The surface this binder covered was made of beta strands and their connecting loops, mixing aromatic and aliphatic side chains with charged ones. It belonged to an SH3b domain-containing protein from Sphingomonadales, and the sequence shown may be one domain of that protein.

Target: MANQAKIIWQGVALCTAFFGAVALDAQAQQKTPYWASIEESEARMRTGPSTEFPVKWVYKRQNMPVKVVAVHSVWRKVEDPDGDQGWMHVRLLSPKRTALVVGSGIAALRETPQQTARIAWRVEPGVVGKIDECDKGWCRFDNAGRYGFIETDRLWGDEAL

Starting minibinder, 63 residues: MYILPEDLYKSSSLSPYARALYEEIERIRDSGESEARLEELYEELLSELRRYGYRYGKIRPER

Predicted structure:
């Protein structure tokens, strides 16, 4: 009974360590800073790297981008769009690349990465979406299957680090 | 067509004024009033949210 469960966990750990040694252990040893996003619908940012430290901020925004600037065990020091820093448990974070729409006024998601391109969507500041294909001042932006190309000066989370 | 940060707008933290602005914006989207009126309400709602620091779901813990 215990040997089977231990063997199963060790076998899963070896498969996870093969992918996880490439991904998880490499991620744990990767240089900061790097981008992440909030995995959960609620994430607490604490003043230090344990549950004994007070909560500084609460983020009720799944997929909001954060910049990871330090690592301590299972804790990540993150930076938000206002430059506030604090510690989140790594389970609250995803490697998924996202960005927050910032700036004033309505932003455009265009069909191609050109200012003359037709607007597919008009997007309010405060929307979050997945990003990729960032090149020459444009990223592809996707909010729940509603997608297009947006200028990077309207994003927080796209910067190469 | 518009993409709104609807999870921000449905927060129980909204002031009565911010909630009224959000409700009017929803009504206008359904009725097809002019884009200028919608943008006016949107900017006022964002201004109200910024006054209370509630821009992207960041709030103070229970105090």
């Amino acid at each position: 009974m215990a040997n089977q469960a231990k063997i199963i966990w060790q076998g899963v750990a070896l498969c996870t360590a093969f992918f996880g040694a490439v991904a998880l252990d490499a991620q744990a040893q990767q240089k900061t800073p790097y981008w992440a996003s909030i995995e959960e619908s609620e994430a607490r940012m604490r003043t230090g790297p344990s549950t004994e430290f007070p909560v500084k901020w609460v983020y009720k925004r799944q997929n909001m981008p954060v910049k990871v600037v330090a690592v301590h065990s299972v804790w990540r020091k993150v930076e938000d769009p206002d430059g506030d820093q604090g510690w989140m448990h790594v389970r609250l974070l995803s490697p998924k690349r996202t960005a927050l729409v910032v700036g004033s006024g309505i932003a455009a998601l265009r069909e191609t990465p050109q200012q003359t391109a037709r607007i597919a969507w008009r997007v309010e500041p405060g929307v979050v979406g997945k990003i990729d294909e960032c090149d020459k001042g444009w990223c592809r932006f996707d909010n729940a299957g509603r997608y297009g190309f947006i200028e990077t000066d309207r994003l927080w989370g796209d910067e190469a680090l | 067509m518009y993409i709104l940060p609807e999870d921000l707008y449905k927060s129980s933290s909204l002031s009565p004024y911010a909630r009224a602005l959000y409700e009017e914006i929803e009504r206008i989207r359904d009725s097809g009033e002019s884009e200028a009126r919608l943008e006016e309400l949107y900017e006022e709602l964002l201004s109200e949210l910024r006054r209370y620091g509630y821009r992207y779901g960041k709030i103070r813990p229970e105090r």

All structures and binding outcomes here were computed, and none was measured. Each variant was compared with the baseline, the best design up to that point.

In the starting model, the binder's N-terminal strand paired with the target strand around Arg122, while its C-terminal loop ran along target residues Val55 to Lys60.

## Variant 1: I59V

Binder Ile59 made a backbone hydrogen bond with target Val58 and touched both Val58 and Lys60. With I59V, the binder was predicted to bind about as avidly as the baseline, which stayed in place. Valine lost the Lys60 contact but kept the Val58 interactions, apparently enough in this setting.

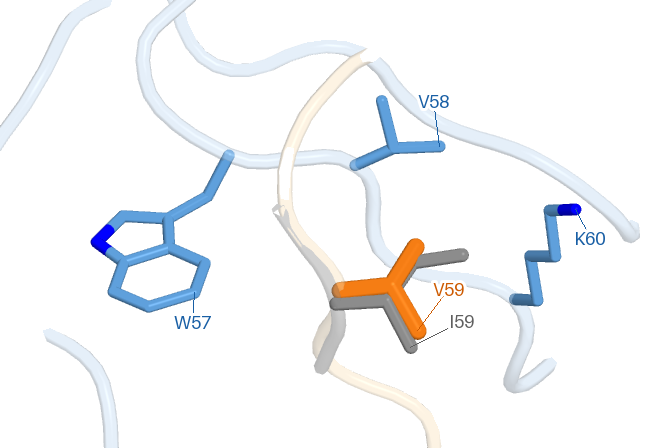
I59V near target Trp57, Val58 and Lys60, with the old side chain gray, the new one orange and target residues blue. Dashes in these pictures mark polar contacts in a single prediction; the text counts only contacts that most of the models share.

## Variant 2: I3Q

Binder Ile3 nestled among target Trp121, Val123, Val127, Asn143 and Arg146, its backbone hydrogen-bonded to Arg122 and Glu124. I3Q came out as a predicted loss for binding. The complex could not be modelled reliably, so new contacts were unknown. A polar amide probably suited this largely hydrophobic pocket poorly.

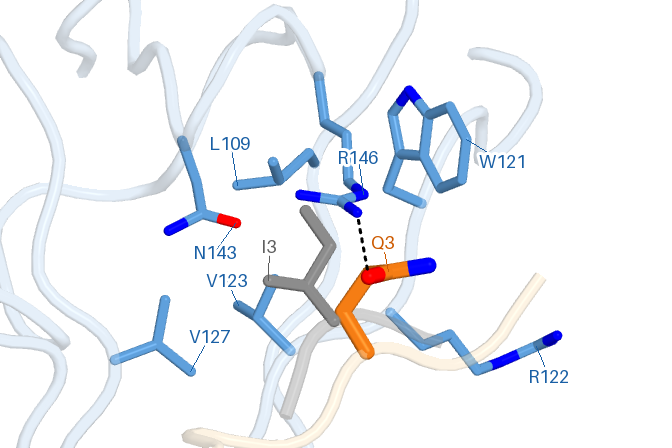
I3Q with target Leu109, Trp121, Arg122, Val123, Val127, Asn143 and Arg146.

## Variant 3: E39R

Binder Glu39, on the third helix, only grazed target Ile106. Bearing E39R, the binder had essentially unchanged predicted affinity, and the baseline stood. Arginine also just brushed Ile106, so the reversed charge seemed to find no partner.

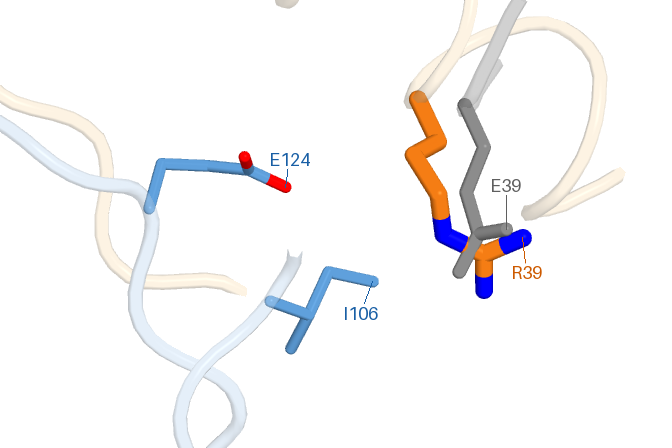
E39R with target Ile106 and Glu124.

## Variant 4: L4I

Binder Leu4, just past the strand, rested against target Glu124. For this binder, L4I was computed to be roughly neutral and was not kept. Isoleucine made the same contact, consistent with a swap between equally sized hydrophobic residues.

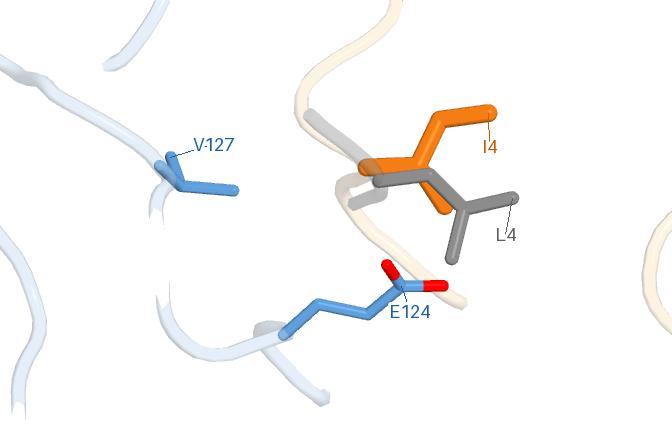
L4I with target Glu124 and Val127.

## Variant 5: M1A

Binder Met1 lay against target Trp121 and hydrogen-bonded through its backbone to Arg122. The prediction classed M1A as affinity-neutral, leaving the baseline unchanged. Alanine preserved both interactions, suggesting that the long methionine side chain added little.

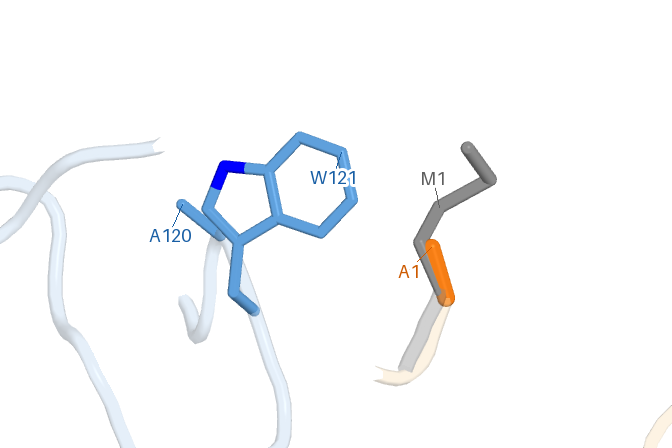
M1A with target Ala120 and Trp121.

## Variant 6: Y56N

Binder Tyr56, in the C-terminal loop, contacted target Tyr59, Met64, Pro81, Asp82 and Leu100, and hydrogen-bonded to Asp80 and Asp82. With Y56N, the binder was expected to bind far more avidly, and it became the baseline.

Asparagine gave up those contacts and hydrogen-bonded to target Arg61. Binder Pro5, Asp7 and Glu35 gained contacts with target Arg61, Lys60 and Ile106, respectively. Binder Arg55 lost its salt bridge to target Asp82, Ile3 left Asn143, and Leu46 left Pro125. Removing the bulky ring may have let the whole binder settle differently: a residue with many contacts need not be the best occupant of its position.

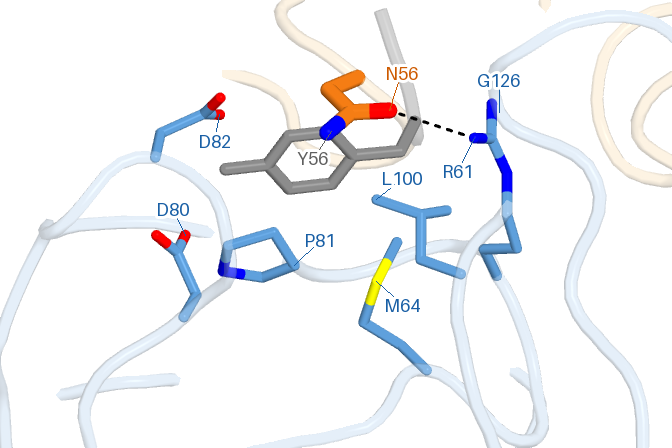
Y56N with target Arg61, Met64, Asp80, Pro81, Asp82, Leu100 and Gly126.

## Variant 7: I59V

In the Asn56 baseline, binder Ile59 made only its backbone hydrogen bond with target Val58. This time I59V was a large predicted loss for binding. Valine retained the bond, but binder Pro5 and Asp7 lost their recently gained contacts with target Arg61 and Lys60. Local contacts did not explain the drop; perhaps the new arrangement depended on isoleucine as the original had not.

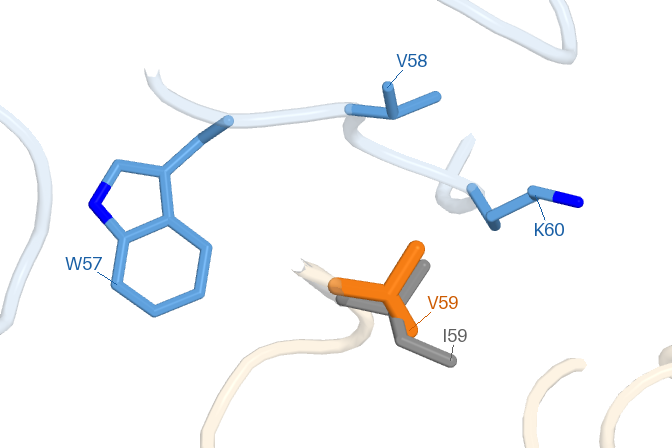
I59V in the Asn56 binder, with target Trp57, Val58 and Lys60.

## Variant 8: L4I

Binder Leu4 still leaned on target Glu124. Bearing L4I, this binder was predicted to bind much less strongly. Isoleucine maintained the contact, while binder Asp7 slipped off target Lys60. Branching closer to the backbone may have been awkward in the new arrangement, though the contacts gave no clear explanation. Again, a mutation tolerated in one background was costly in another.

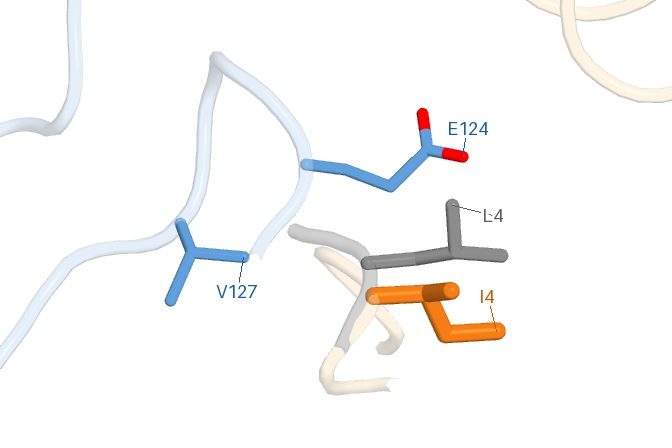
L4I in the Asn56 binder, with target Glu124 and Val127.

## Variant 9: E39H

Binder Glu39 now pressed against target Ile106 and sat near the like-charged Glu124. In the model, E39H helped binding, and it joined Y56N in the baseline.

Histidine touched target Gly105, Ile106 and Glu124 and hydrogen-bonded to Glu124. Binder Tyr2 moved from target Arg122 to hydrogen-bond with Glu124 too, while Leu4 lost contact there. Replacing repulsion with a hydrogen bond was the likely benefit. Arginine had been neutral here, but was tried before Y56N, when this position hardly reached the target.

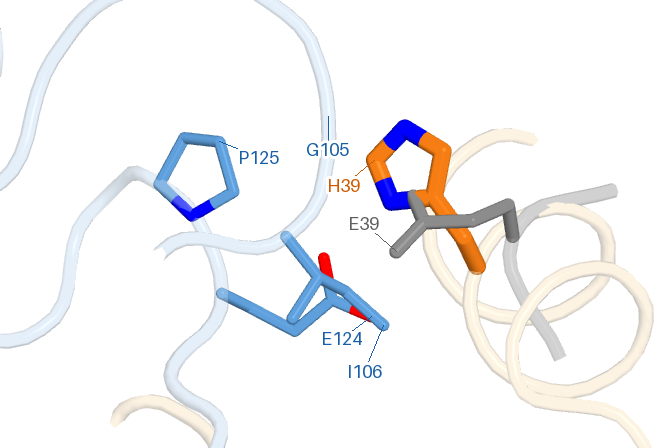
E39H with target Gly105, Ile106, Glu124 and Pro125.

## Variant 10: G57P

Binder Gly57 formed a backbone hydrogen bond with target Lys60. The prediction marked G57P as strongly affinity-reducing. No dependable bound structure emerged. Proline lacks a backbone NH and restricts the chain's shape, either of which could have disrupted the loop's pairing with the target.

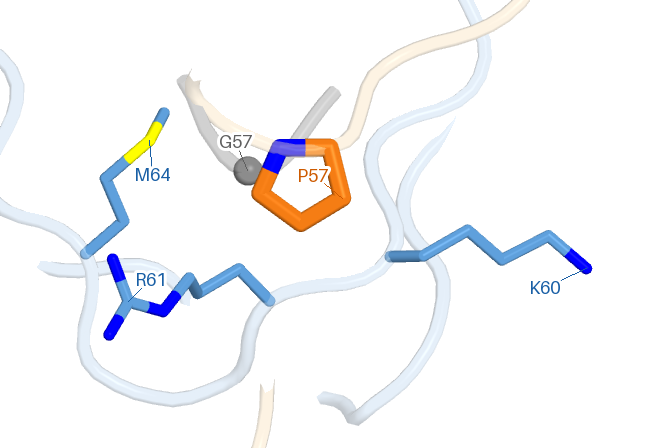
G57P with target Lys60, Arg61 and Met64.

## Variant 11: I59K

Binder Ile59 still met target Val58 through its backbone. With I59K, the binder was expected to bind far less avidly than the baseline. That hydrogen bond survived, but binder Pro5, Tyr54 and Asn56 all lost their interactions with target Arg61. A positive charge near target Lys60 might have been unwelcome, but uncharged valine had also fared badly after Y56N, hinting that isoleucine's size and shape helped position the loop.

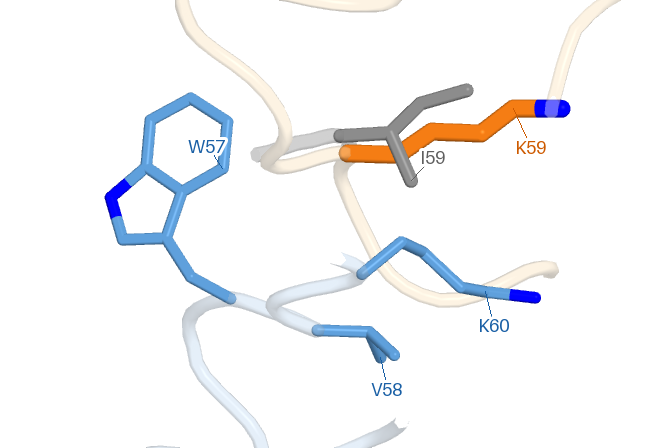
I59K with target Trp57, Val58 and Lys60.

## Variant 12: G53I

Binder Gly53, in the loop after the third helix, made glancing contact with target Trp57. G53I amounted to a large loss in predicted binding. Isoleucine found no consistent target partner, binder Tyr2 reverted from target Glu124 to Arg122, and Pro5 left Arg61. Glycine may have permitted a turn that a branched residue could not easily adopt.

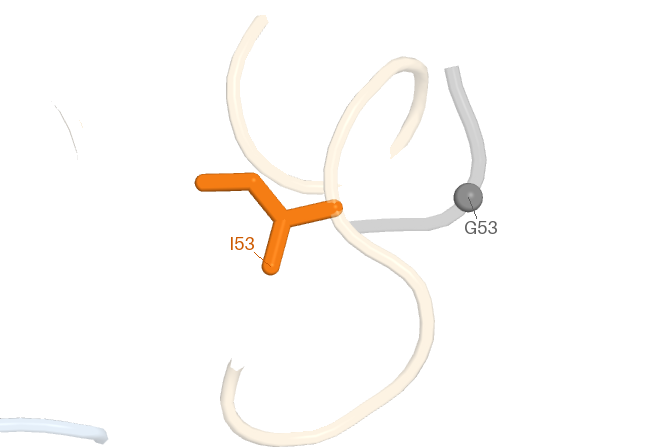
G53I, with the old binder laid onto the new pose and no target residue close enough to draw.

## Variant 13: I3V

Binder Ile3 sat among target Trp121, Val123, Val127 and Arg146. Bearing I3V, the binder had about the same predicted strength, so isoleucine stayed. Valine kept these contacts and the strand pairing, although binder Glu6 lost its salt bridge to target Arg146. Together with I3Q, this suggested that hydrophobic character mattered more than exact size.

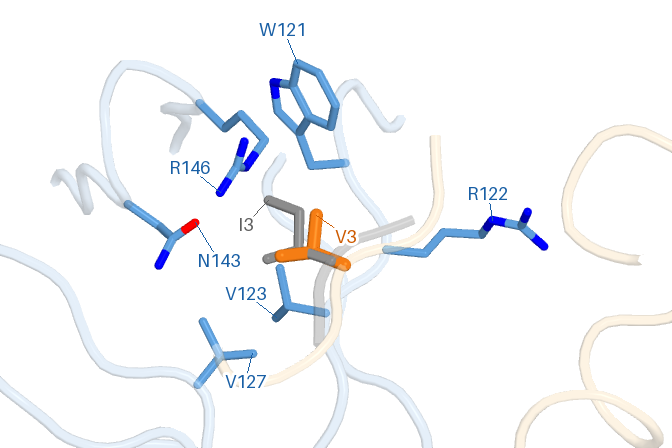
I3V with target Trp121, Arg122, Val123, Val127, Asn143 and Arg146.

## Variant 14: E6F

Binder Glu6, on the first helix, formed a salt bridge with target Arg146. In the model, E6F greatly hindered binding. Phenylalanine made no lasting target contact, binder Pro5 left target Arg61, and Glu35 no longer rested on Ile106 and Arg122. Since I3V had shed the same salt bridge without evident cost, the bulky ring or the wider rearrangement probably contributed.

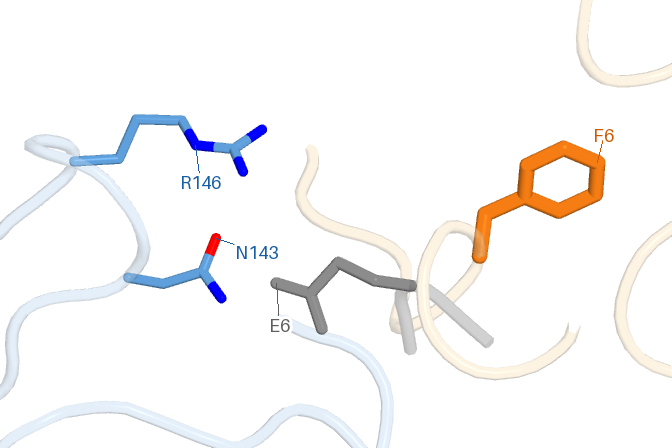
E6F with target Asn143 and Arg146.

## Variant 15: Y42M

Binder Tyr42, on the third helix, lay against target Glu124 and hydrogen-bonded to the backbone of Pro125. Y42M was computed to be sharply affinity-reducing. Methionine still touched Glu124 but had no hydroxyl to make that bond, and binder Pro5 and Glu6 lost their links to target Arg61 and Arg146. The rigid ring and its hydroxyl likely helped seat the helix.

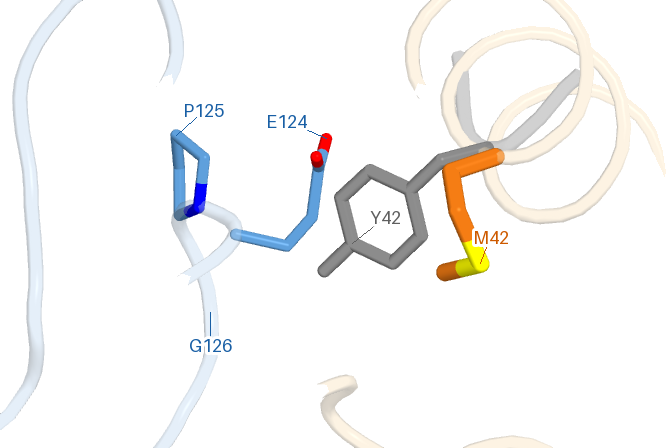
Y42M with target Glu124, Pro125 and Gly126.

## Variant 16: E35Q

Binder Glu35 touched target Ile106 and Arg122, forming a salt bridge with the arginine. With E35Q, the binder was expected to bind about as avidly as the baseline, which was retained. Glutamine kept both contacts and hydrogen-bonded to Arg122, so the charge appeared dispensable.

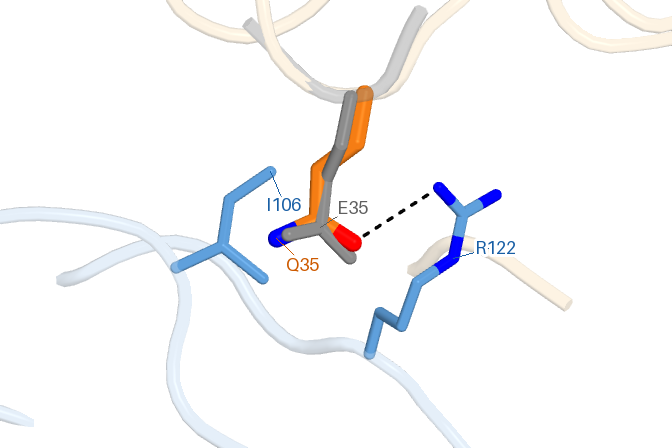
E35Q with target Ile106 and Arg122.

## What the predictions favored

The best design carried Y56N and E39H. It had a confidently modelled interface and was predicted to bind far better than the starting binder.

Final sequence: MYILPEDLYKSSSLSPYARALYEEIERIRDSGESEARLHELYEELLSELRRYGYRNGKIRPER

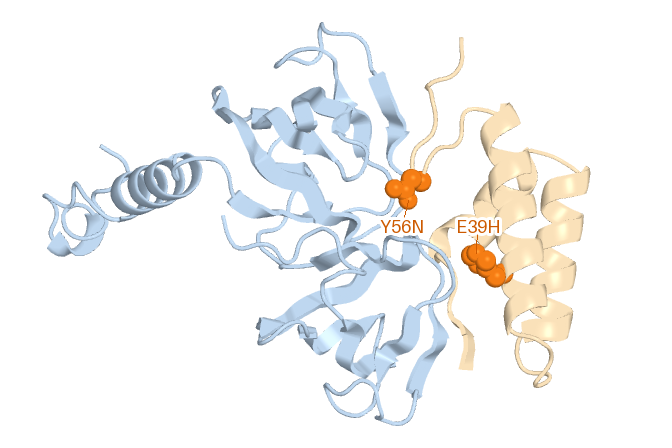
The final complex, with the target pale blue, the binder pale orange and side chains that differ from the start as orange spheres.

The predictions favored a binder pairing its backbone with two stretches of the target. Along target Arg122 to Glu124, they called for a branched hydrophobic side chain at binder position 3, either isoleucine or valine. Around target Glu124 and Pro125, they preferred the hydrogen-bonding rings of binder His39 and Tyr42. Binder position 35 accepted either an acid or an amide opposite target Arg122.

Along target Val58 to Arg61, they favored the small, polar binder Asn56, with Gly57 and Ile59 supplying backbone bonds. Binder Lys58 formed salt bridges with target Asp80, Asp82 and Asp84, but its contribution was never tested.

They argued against glutamine at binder position 3, phenylalanine at 6, glutamate at 39, methionine at 42, isoleucine at 53, tyrosine at 56, proline at 57 and lysine at 59. Once Asn56 was present, even conservative changes to Leu4 and Ile59 were disfavored, so tolerance predicted on one baseline needed checking again on the next.